# Designing a minibinder against a Campylobacter phage tail protein

An exposed β-strand edge poses a particular chemical problem. Its backbone offers hydrogen bonds to almost any well-aligned strand, so a specific partner must also suit the side chains around it. On this target, a phage tail protein from Campylobacter (possibly one domain of it), those include aromatic rings, small nonpolar groups and flexible charged chains. Every structure and every effect on binding described here comes from computation, not measurement.

Target sequence: MSSLKDRKSRSHVKLSYRQIIENIAKEHGLNVKINFERSNEVVELEQHDMSDAAFCEKIANDLDLTFSIKNKTMIFIDRDKVTDRVEYDLSEDDYLELNFEQTEVTNYASCEVTWRDTKAGQDKVTVAGSGAPVLKRQIFSADSEAEALKIAQSYLQNKQNSSFKGNVRCMGVPFFAGGYLTLQIEGETKRAIIKKITHTINKSWISDIEFF

Starting binder, 70 residues: MLKIHLKFGEKIDTFETIFNELKKLGGKDFKMKIFHYGKDEDRPDYEPDFIVTVKDGTLTIEAELHEFDN

Predicted structure:
């Protein structure tokens, strides 16, 4: 059913982020919740051979937002507003099975963003952090060095925060998805986000948690 | 489908609420959805909804972040 994942190419010209998002949501029969600082800023964006879902994810990542679709509502909000997640602590004594995948991730010391300064008609490079190794990215455009820096900081933060995922089967715990999960993995304390939790209750209570 | 709406921070009451509704149903198979809401009206996005199913004597409670919330 969903054309949200169908690839397409189009230009979004002289529209605010809010208008672009609202237009996409309307095309797919979705309601919208939009709460971020730059939502009313007028931009020109190119959507090239990507789905509307991928395009929305790219906008969110470039602006350091959370993008989600919940209960037929397309949601864009500032990522820093997620600091109020519930905190859960899972004791090793309660583990029944633990599976953990840690992708080898270069811990980047800096991020270089190449961007087009449309006012100057020039390509520019903006750096967040310092030193090697360097994460290099090219973005659509930016209106200023400050914007490009914010985007570079967002890329650097995302790469440093997403190093592992896994699942744990445990004795029943009253946890919910979306909260922080603190657990011990190979003698180290790890902090993750509960992506999915399934409670199975018959003779006993077992919880199955997927985290990232 | 039975729908239950919980405010942010009612985590300890969530399972008590589920179990109380289960007692009323007497062990029959059923499905219900429990809606969790954030601290304010503009933030429903980080509190997942729960789907509660009883089938063949097994209670399953599932909650998952939306697929685009990574």
């Amino acid at each position: 059913m969903s054309s949200l994942k169908d690839r397409k190419s189009r230009s979004h010209v002289k529209l605010s982020y809010r208008q672009i998002i609202e237009n996409i949501a309307k095309e797919h029969g979705l309601n919208v919740k939009i709460n971020f600082e730059r939502s009313n800023e007028v931009v020109e964006l190119e959507q090239h051979d990507m789905s509307d879902a991928a395009f929305c994810e790219k906008i969110a990542n470039d602006l350091d937002l959370t993008f989600s679709i919940k209960n037929k509502t397309m949601i864009f909000i500032d990522r820093d507003k997620v600091t109020d997640r519930v905190e859960y602590d899972l004791s090793e004594d309660d583990y029944l099975e633990l599976n953990f995948e840690q992708t080898e991730v270069t811990n980047y010391a800096s991020c270089e963003v190449t961007w087009r300064d449309t006012k100057a008609g020039q390509d520019k490079v903006t750096v967040a952090g310092s030193g090697a190794p360097v994460l290099k990215r090219q973005i659509f455009s930016a209106d200023s060095e400050a914007e490009a820096l914010k985007i570079a900081q967002s890329y650097l933060q995302n790469k440093q925060n997403s190093s592992f995922k896994g699942n744990v089967r445990c004795m029943g715990v009253p946890f919910f998805a979306g909260g922080y999960l603190t657990l011990q993995i190979e003698g180290e304390t790890k902090r993750a986000i509960i992506k999915k939790i399934t409670h199975t209750i018959n003779k006993s209570w077992i919880s199955d948690i997927e985290f990232f | 489908m039975l729908k239950i709406h919980l405010k942010f921070g009612e985590k300890i009451d969530t399972f008590e609420t589920i179990f109380n509704e289960l007692k009323k149903l007497g062990g029959k198979d059923f499905k219900m959805k429990i809606f969790h809401y954030g601290k304010d009206e503009d933030r429903p996005d980080y509190e997942p909804d729960f789907i509660v199913t009883v089938k063949d004597g097994t209670l399953t409670i599932e909650a998952e972040l939306h697929e685009f919330d990574n």

In the starting model, L59, I61, A63 and L65 of the binder's fourth strand form backbone hydrogen bonds with target I201, H199, I197 and K195, respectively. F15, on the binder's first helix, rests against target P174, F176, H199 and W205. Each round mutates the reference, meaning the best design so far, and is judged against it.

Round 1. With F50Y, A63R and L65M, predicted affinity decreases. In the reference, binder F50 lies against target F176, A63 pairs with target I197, and L65 meets target G178, K195 and F212. The variant cannot be placed reliably, so its contacts are unknown. A long, positive arginine may be hard to accommodate at position 63, but its effect is not isolated.

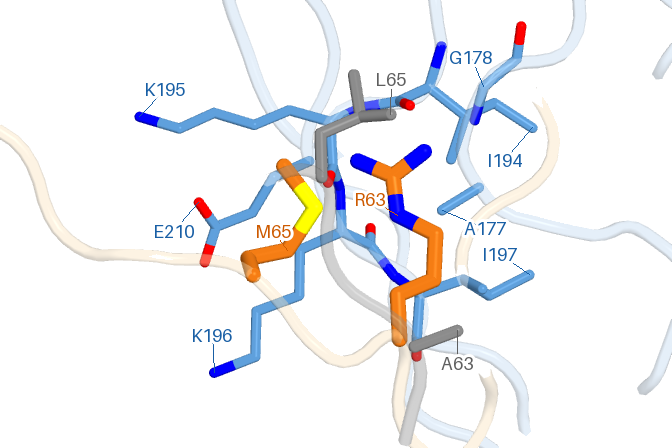
L65M and A63R overlaid on the reference pose near target G178, K195 and I197, with old side chains gray, new ones orange and target residues blue. In every panel, a dashed line is a polar contact in that particular model; the text counts only contacts that most of the models share.

Round 2. The variant carrying D45L and T58Q underperforms in silico. Both binder positions are peripheral: D45 on the third strand grazes target S68, K70 and I75, while T58 on the fourth grazes target T200, I201 and N202. No dependable model of the new complex emerges, and such light contacts do not explain the loss.

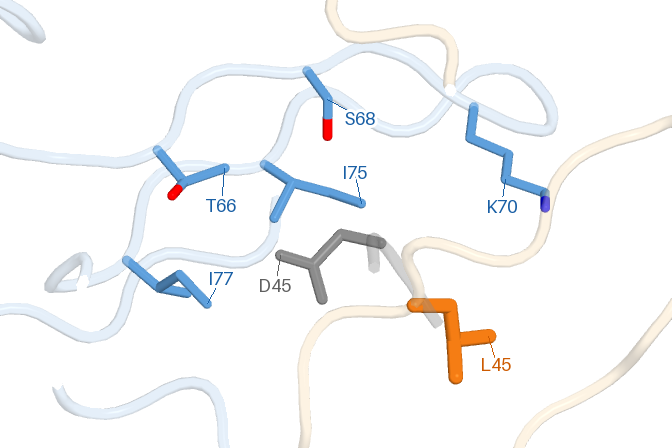
D45L beside target S68, K70 and I75.

Round 3. R43H, D45H and Y46M give a design predicted to bind more tightly. Binder loop residue R43 gives up its salt bridge to target D84, Y46 gives up its packing against target V82 and R85, and none of the new side chains holds a lasting contact. The binder shifts, however, bringing I18 of its helix onto target F176. That nonpolar contact may help, though no single mutation can be credited. This variant becomes the reference.

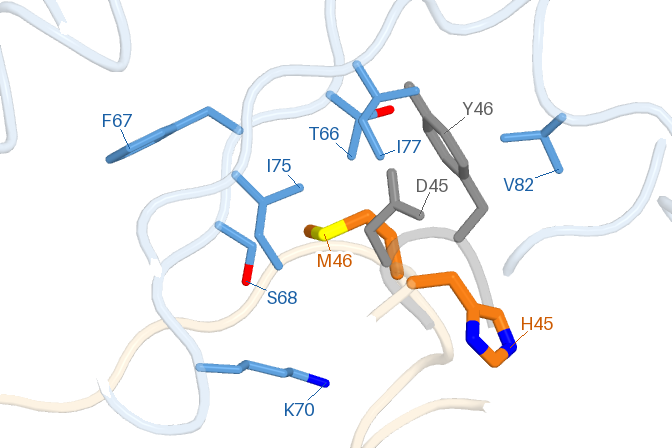
Y46M and D45H near target S68, K70, I75 and V82.

Round 4. K3F, F15L and M46F decrease predicted affinity. Binder positions 3 and 46 have no stable target contact before or after, which points to position 15. Leucine there still reaches target F176 and W205 but loses P174 and H199, suggesting that a broad aromatic ring covers this ring-rich patch better. Binder L65 also parts from target G178.

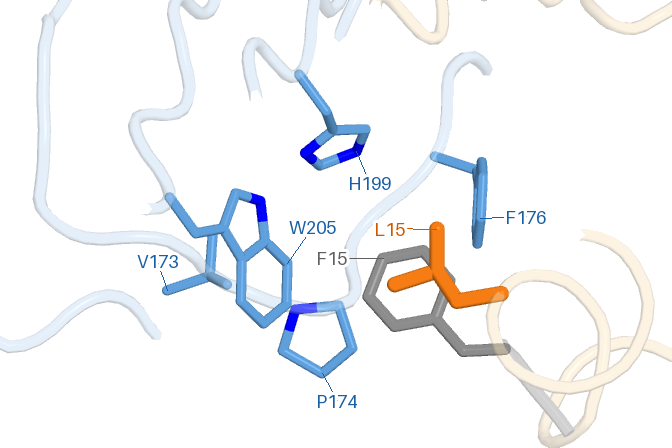
F15L among target P174, F176, H199 and W205.

Round 5. A63E, E64W and L65E, all on the binder's fourth strand, leave predicted affinity about level. E63 adds packing against target F176 and A177 and a hydrogen bond to the A177 backbone, W64 stays against target K196, and E65 forms a salt bridge with target R85. As the binder moves, though, its F15 leaves target P174 and W205, and its I18 leaves F176. Gains and losses plausibly cancel, and the reference stands.

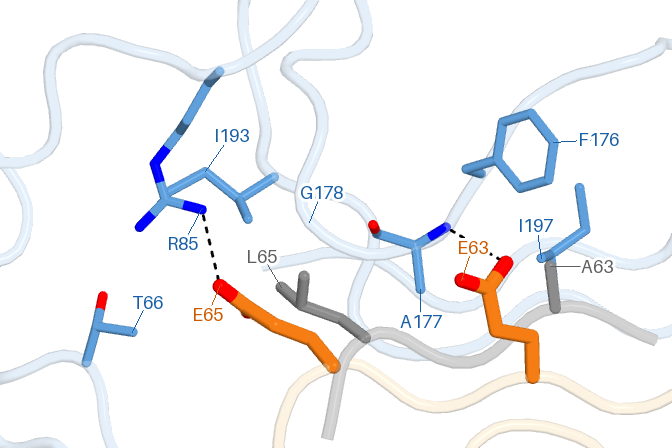
L65E and A63E with target R85, F176, A177 and G178.

Round 6. With I18K, L59V and E64Y, the binder is predicted to bind more weakly. Lysine at 18 loses the contact with target F176, and the shorter valine at 59 keeps its backbone bond to target I201 but no longer packs against it. Y64 meets target K196, as glutamate does. The pose shifts, and reduced nonpolar contact is a likely cause of the decline.

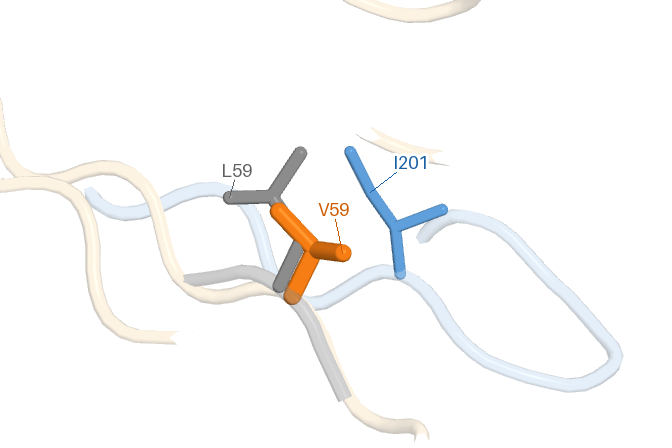
L59V opposite target I201.

Round 7. F50I, L65S and N70W perform much like the reference in silico and are not kept. I50 preserves contact with target F176. The small S65 holds on to target K195 but loses G178 and F212, while terminal W70 trades target K5 for A53, F67 and I69. The binder's tail may compensate: its E67 forms a salt bridge with target R85, and its F68 reaches target F212.

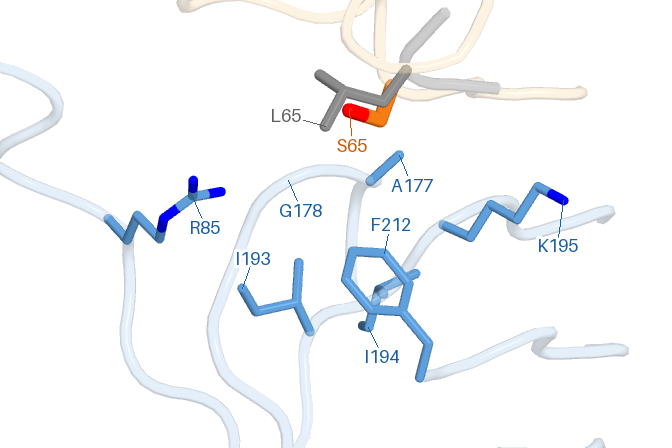
L65S near target R85, G178, K195 and F212.

Round 8. Combining F50Y with A63I makes no appreciable difference to predicted affinity. Y50 falls out of steady contact with target F176, while I63 extends onto target F176, A177 and I197 with its backbone pairing intact. One side chain may supply what the other gives up, though the binder also shifts and its E67 pairs with target R85. Neither mutation is carried forward.

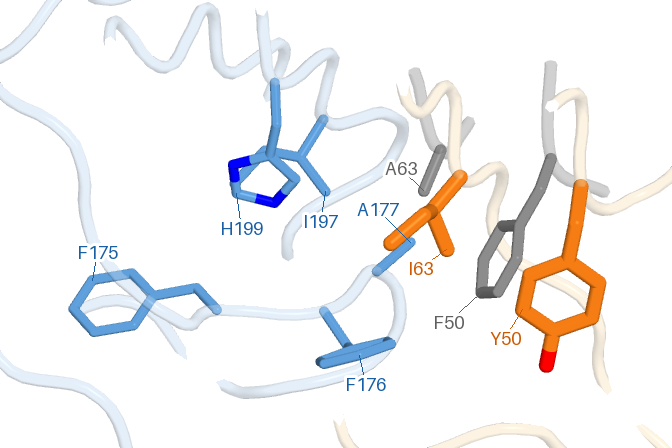
A63I and F50Y around target F176, A177 and I197.

Round 9. After F15L, E62W and E64A, predicted affinity decreases sharply. These mutations remove the binder's ring from the patch around target W205 and replace glutamates that lie against target T198 and K196. The new binding geometry is uncertain. The result agrees with round 4, and losing negative charge near the target lysine may add to the cost.

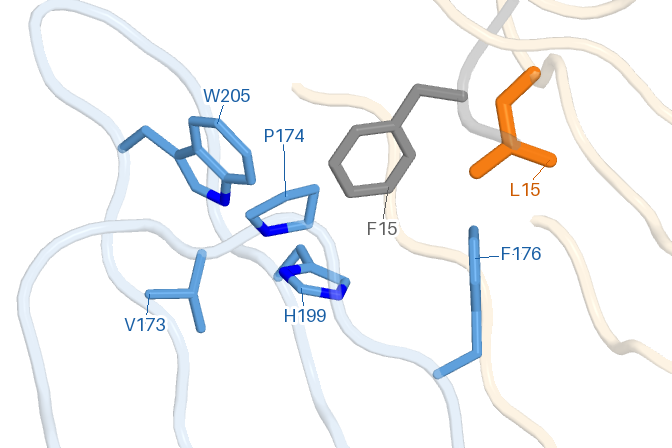
F15L superimposed on the reference pose, with target P174, F176, H199 and W205.

Round 10. The K11F, M46Q and T58S variant is predicted to bind more weakly. Of these binder positions, only T58 touches the target steadily in the reference, at N202. Serine lacks threonine's methyl group and favors strands less, which could matter, but without a trustworthy pose the cause stays open.

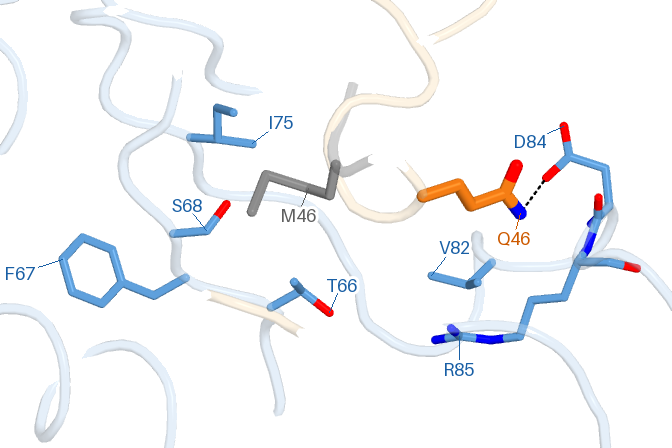
M46Q near target V82, D84 and R85.

Round 11. D13E, I61K and F68Q underperform by a wide margin in silico. In the reference, binder D13 only brushes target F176, I61 pairs with and packs against target H199, and F68 rests on target K5, A53 and I69. The variant has no well-defined placement. A charge at 61, close to the target's aromatic patch, seems costly, although losing the tail's ring could contribute.

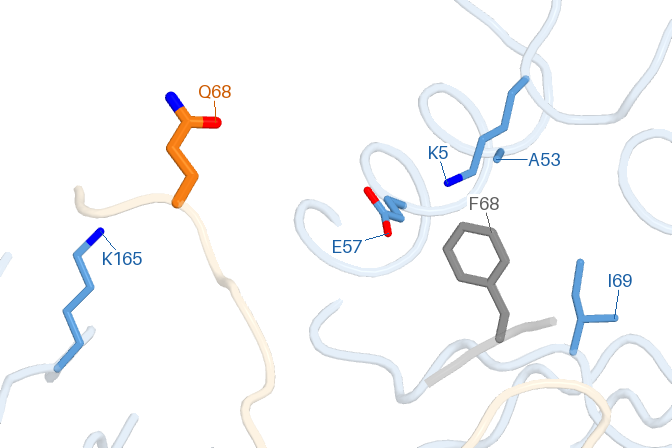
F68Q overlaid on the reference pose beside target K5, A53 and I69.

Round 12. L59Q and E62D bring a large decrease in predicted affinity. The original binder residues pack against target I201 and T198, respectively, and their replacements cannot be located with confidence. Polar glutamine is a poor match for an isoleucine, and aspartate is shorter than glutamate and less suited to strands, so either could unsettle the pairing.

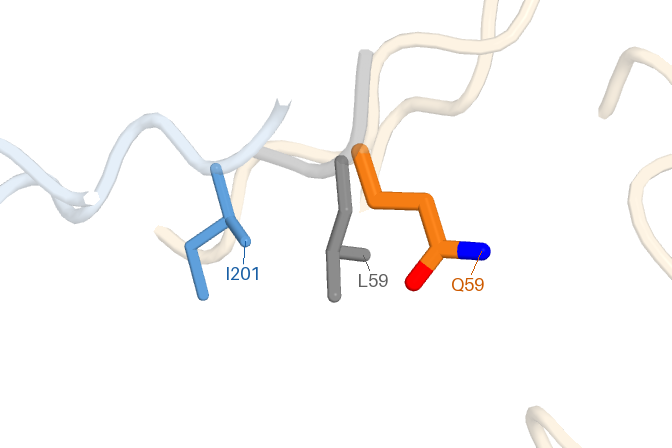
L59Q placed on the reference pose next to target I201.

Round 13. With M46Y and P48I on the binder's third strand, predicted affinity increases greatly. The restored tyrosine packs against target R85, where methionine has no stable contact, and aromatic rings often sit well against arginine. I48 touches target A177 as proline does, but it also supplies a backbone NH and may make the strand more regular. The binder repositions: its F8 meets target T83 and D84, and its G9 backbone hydrogen-bonds to D84, while its I18 leaves target F176. The mutations' shares cannot be separated, and both enter the new reference.

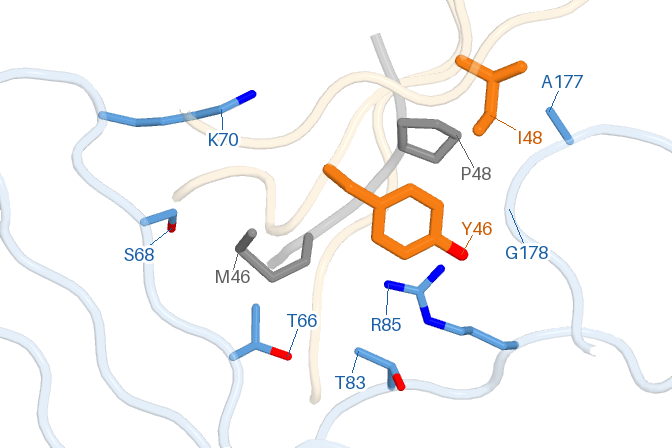
M46Y and P48I with target T83, R85 and A177.

Round 14. The binder bearing I48L and I61H is predicted to bind far more weakly. L48 still touches target A177, and H61 retains both packing and backbone pairing with target H199, so the contacts do not account for the drop. Both mutations replace a β-branched, strand-favoring isoleucine, and histidine adds polarity; either change may matter.

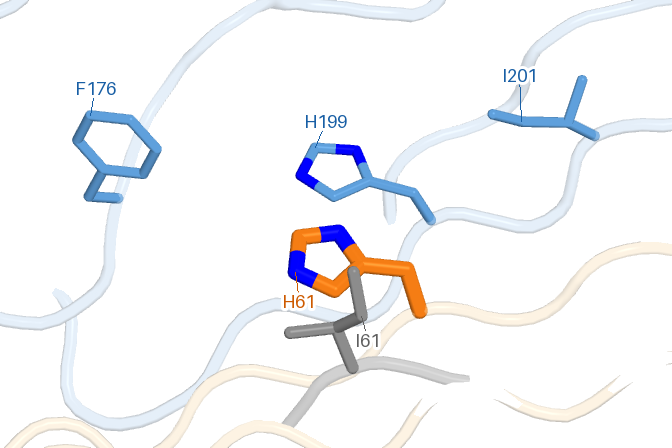
I61H beside target F176, H199 and I201.

Round 15. E41D and L59Q decrease predicted affinity steeply. Binder loop position 41 loses only a faint touch on target K33 and I77. Q59 keeps the backbone bond to target I201 but loses the packing, as valine does in round 6. The binder's helix contacts also change, with F19 reaching target I201 and W205 while F15 leaves W205 and T14 leaves target F176. Backbone pairing alone appears insufficient at 59.

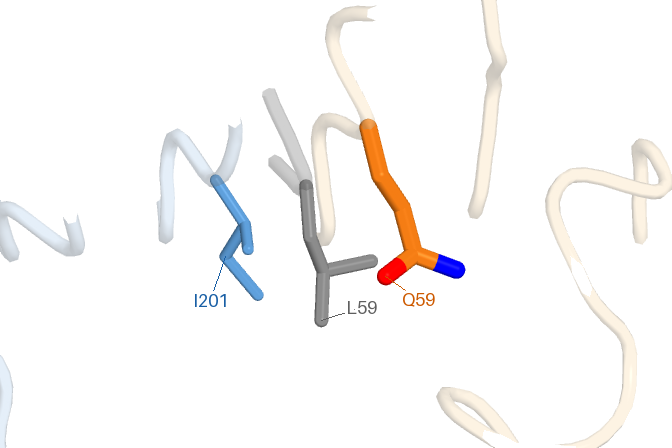
L59Q and target I201, with the earlier binder laid onto the new pose.

Round 16. In silico, P44Y, H45V and A63L underperform heavily. Y44 gains contact with target I77, and L63 with target F176 and I197. However, V45 loses histidine's packing against target T83, and binder G9 loses its hydrogen bond to target D84. The added nonpolar bulk apparently fails to make up for a looser hold on that target loop.

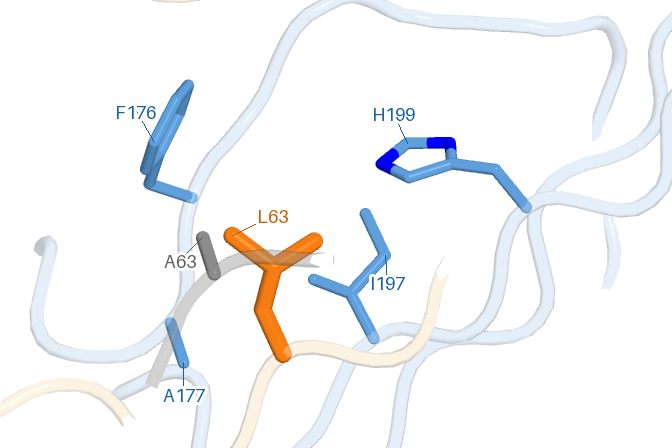
A63L near target F176, A177 and I197.

Round 17. E41Y, Y46F and I61R yield a variant predicted to bind much more weakly. Binder position 41 is marginal in the reference, Y46 lies against target R85, and I61 lies against target H199. Modelling finds no convincing arrangement for the variant. Charge at 61 is again a suspect, though removing the tyrosine hydroxyl could also play a part.

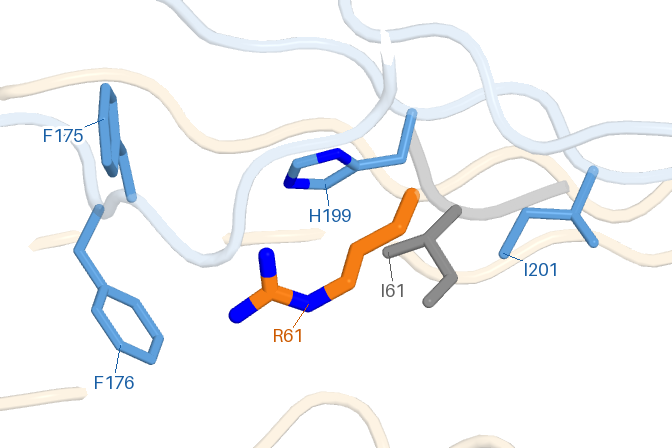
I61R with target F176, H199 and I201.

The best design overall comes from round 13. It carries R43H, D45H and P48I, with the starting tyrosine back at 46. Its interface is modelled with confidence, and it is predicted to bind far more tightly than the start.

Final sequence: MLKIHLKFGEKIDTFETIFNELKKLGGKDFKMKIFHYGKDEDHPHYEIDFIVTVKDGTLTIEAELHEFDN

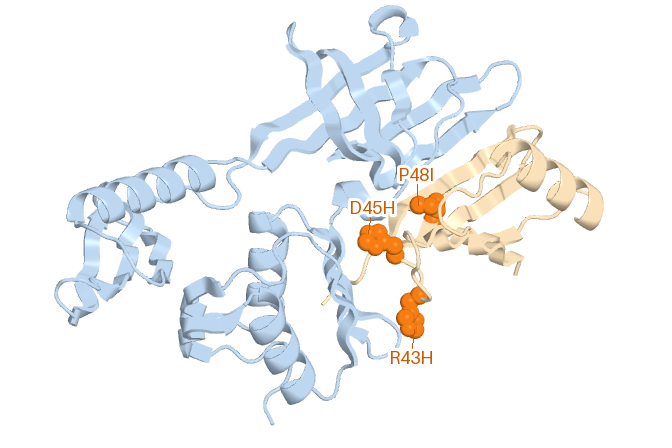
The whole final complex, with the target pale blue, the binder pale orange and side chains that differ from the start shown as orange spheres.

The predictions favor a binder that pairs its positions 59, 61, 63 and 65 with the target strand from K195 to I201, and supports that pairing with well-fitted nonpolar side chains. Leucine at 59 and isoleucine at 61 stand out, along with phenylalanine at 15 over the target's aromatic patch. Every variant altering one of these underperforms, though always alongside other mutations. Positions 50, 63 and 65 accept some substitutions without net benefit.

The favored design also engages the target loop from T83 to R85 through binder F8, G9, H45 and Y46, with isoleucine at 48 against target A177. Binder glutamates 62 and 67 complement the positive charges of target K196 and R85. The predictions argue against polar or charged residues at 59 and 61, smaller side chains at 15 and 59, and extra nonpolar contact that comes at the expense of the hold on the target loop.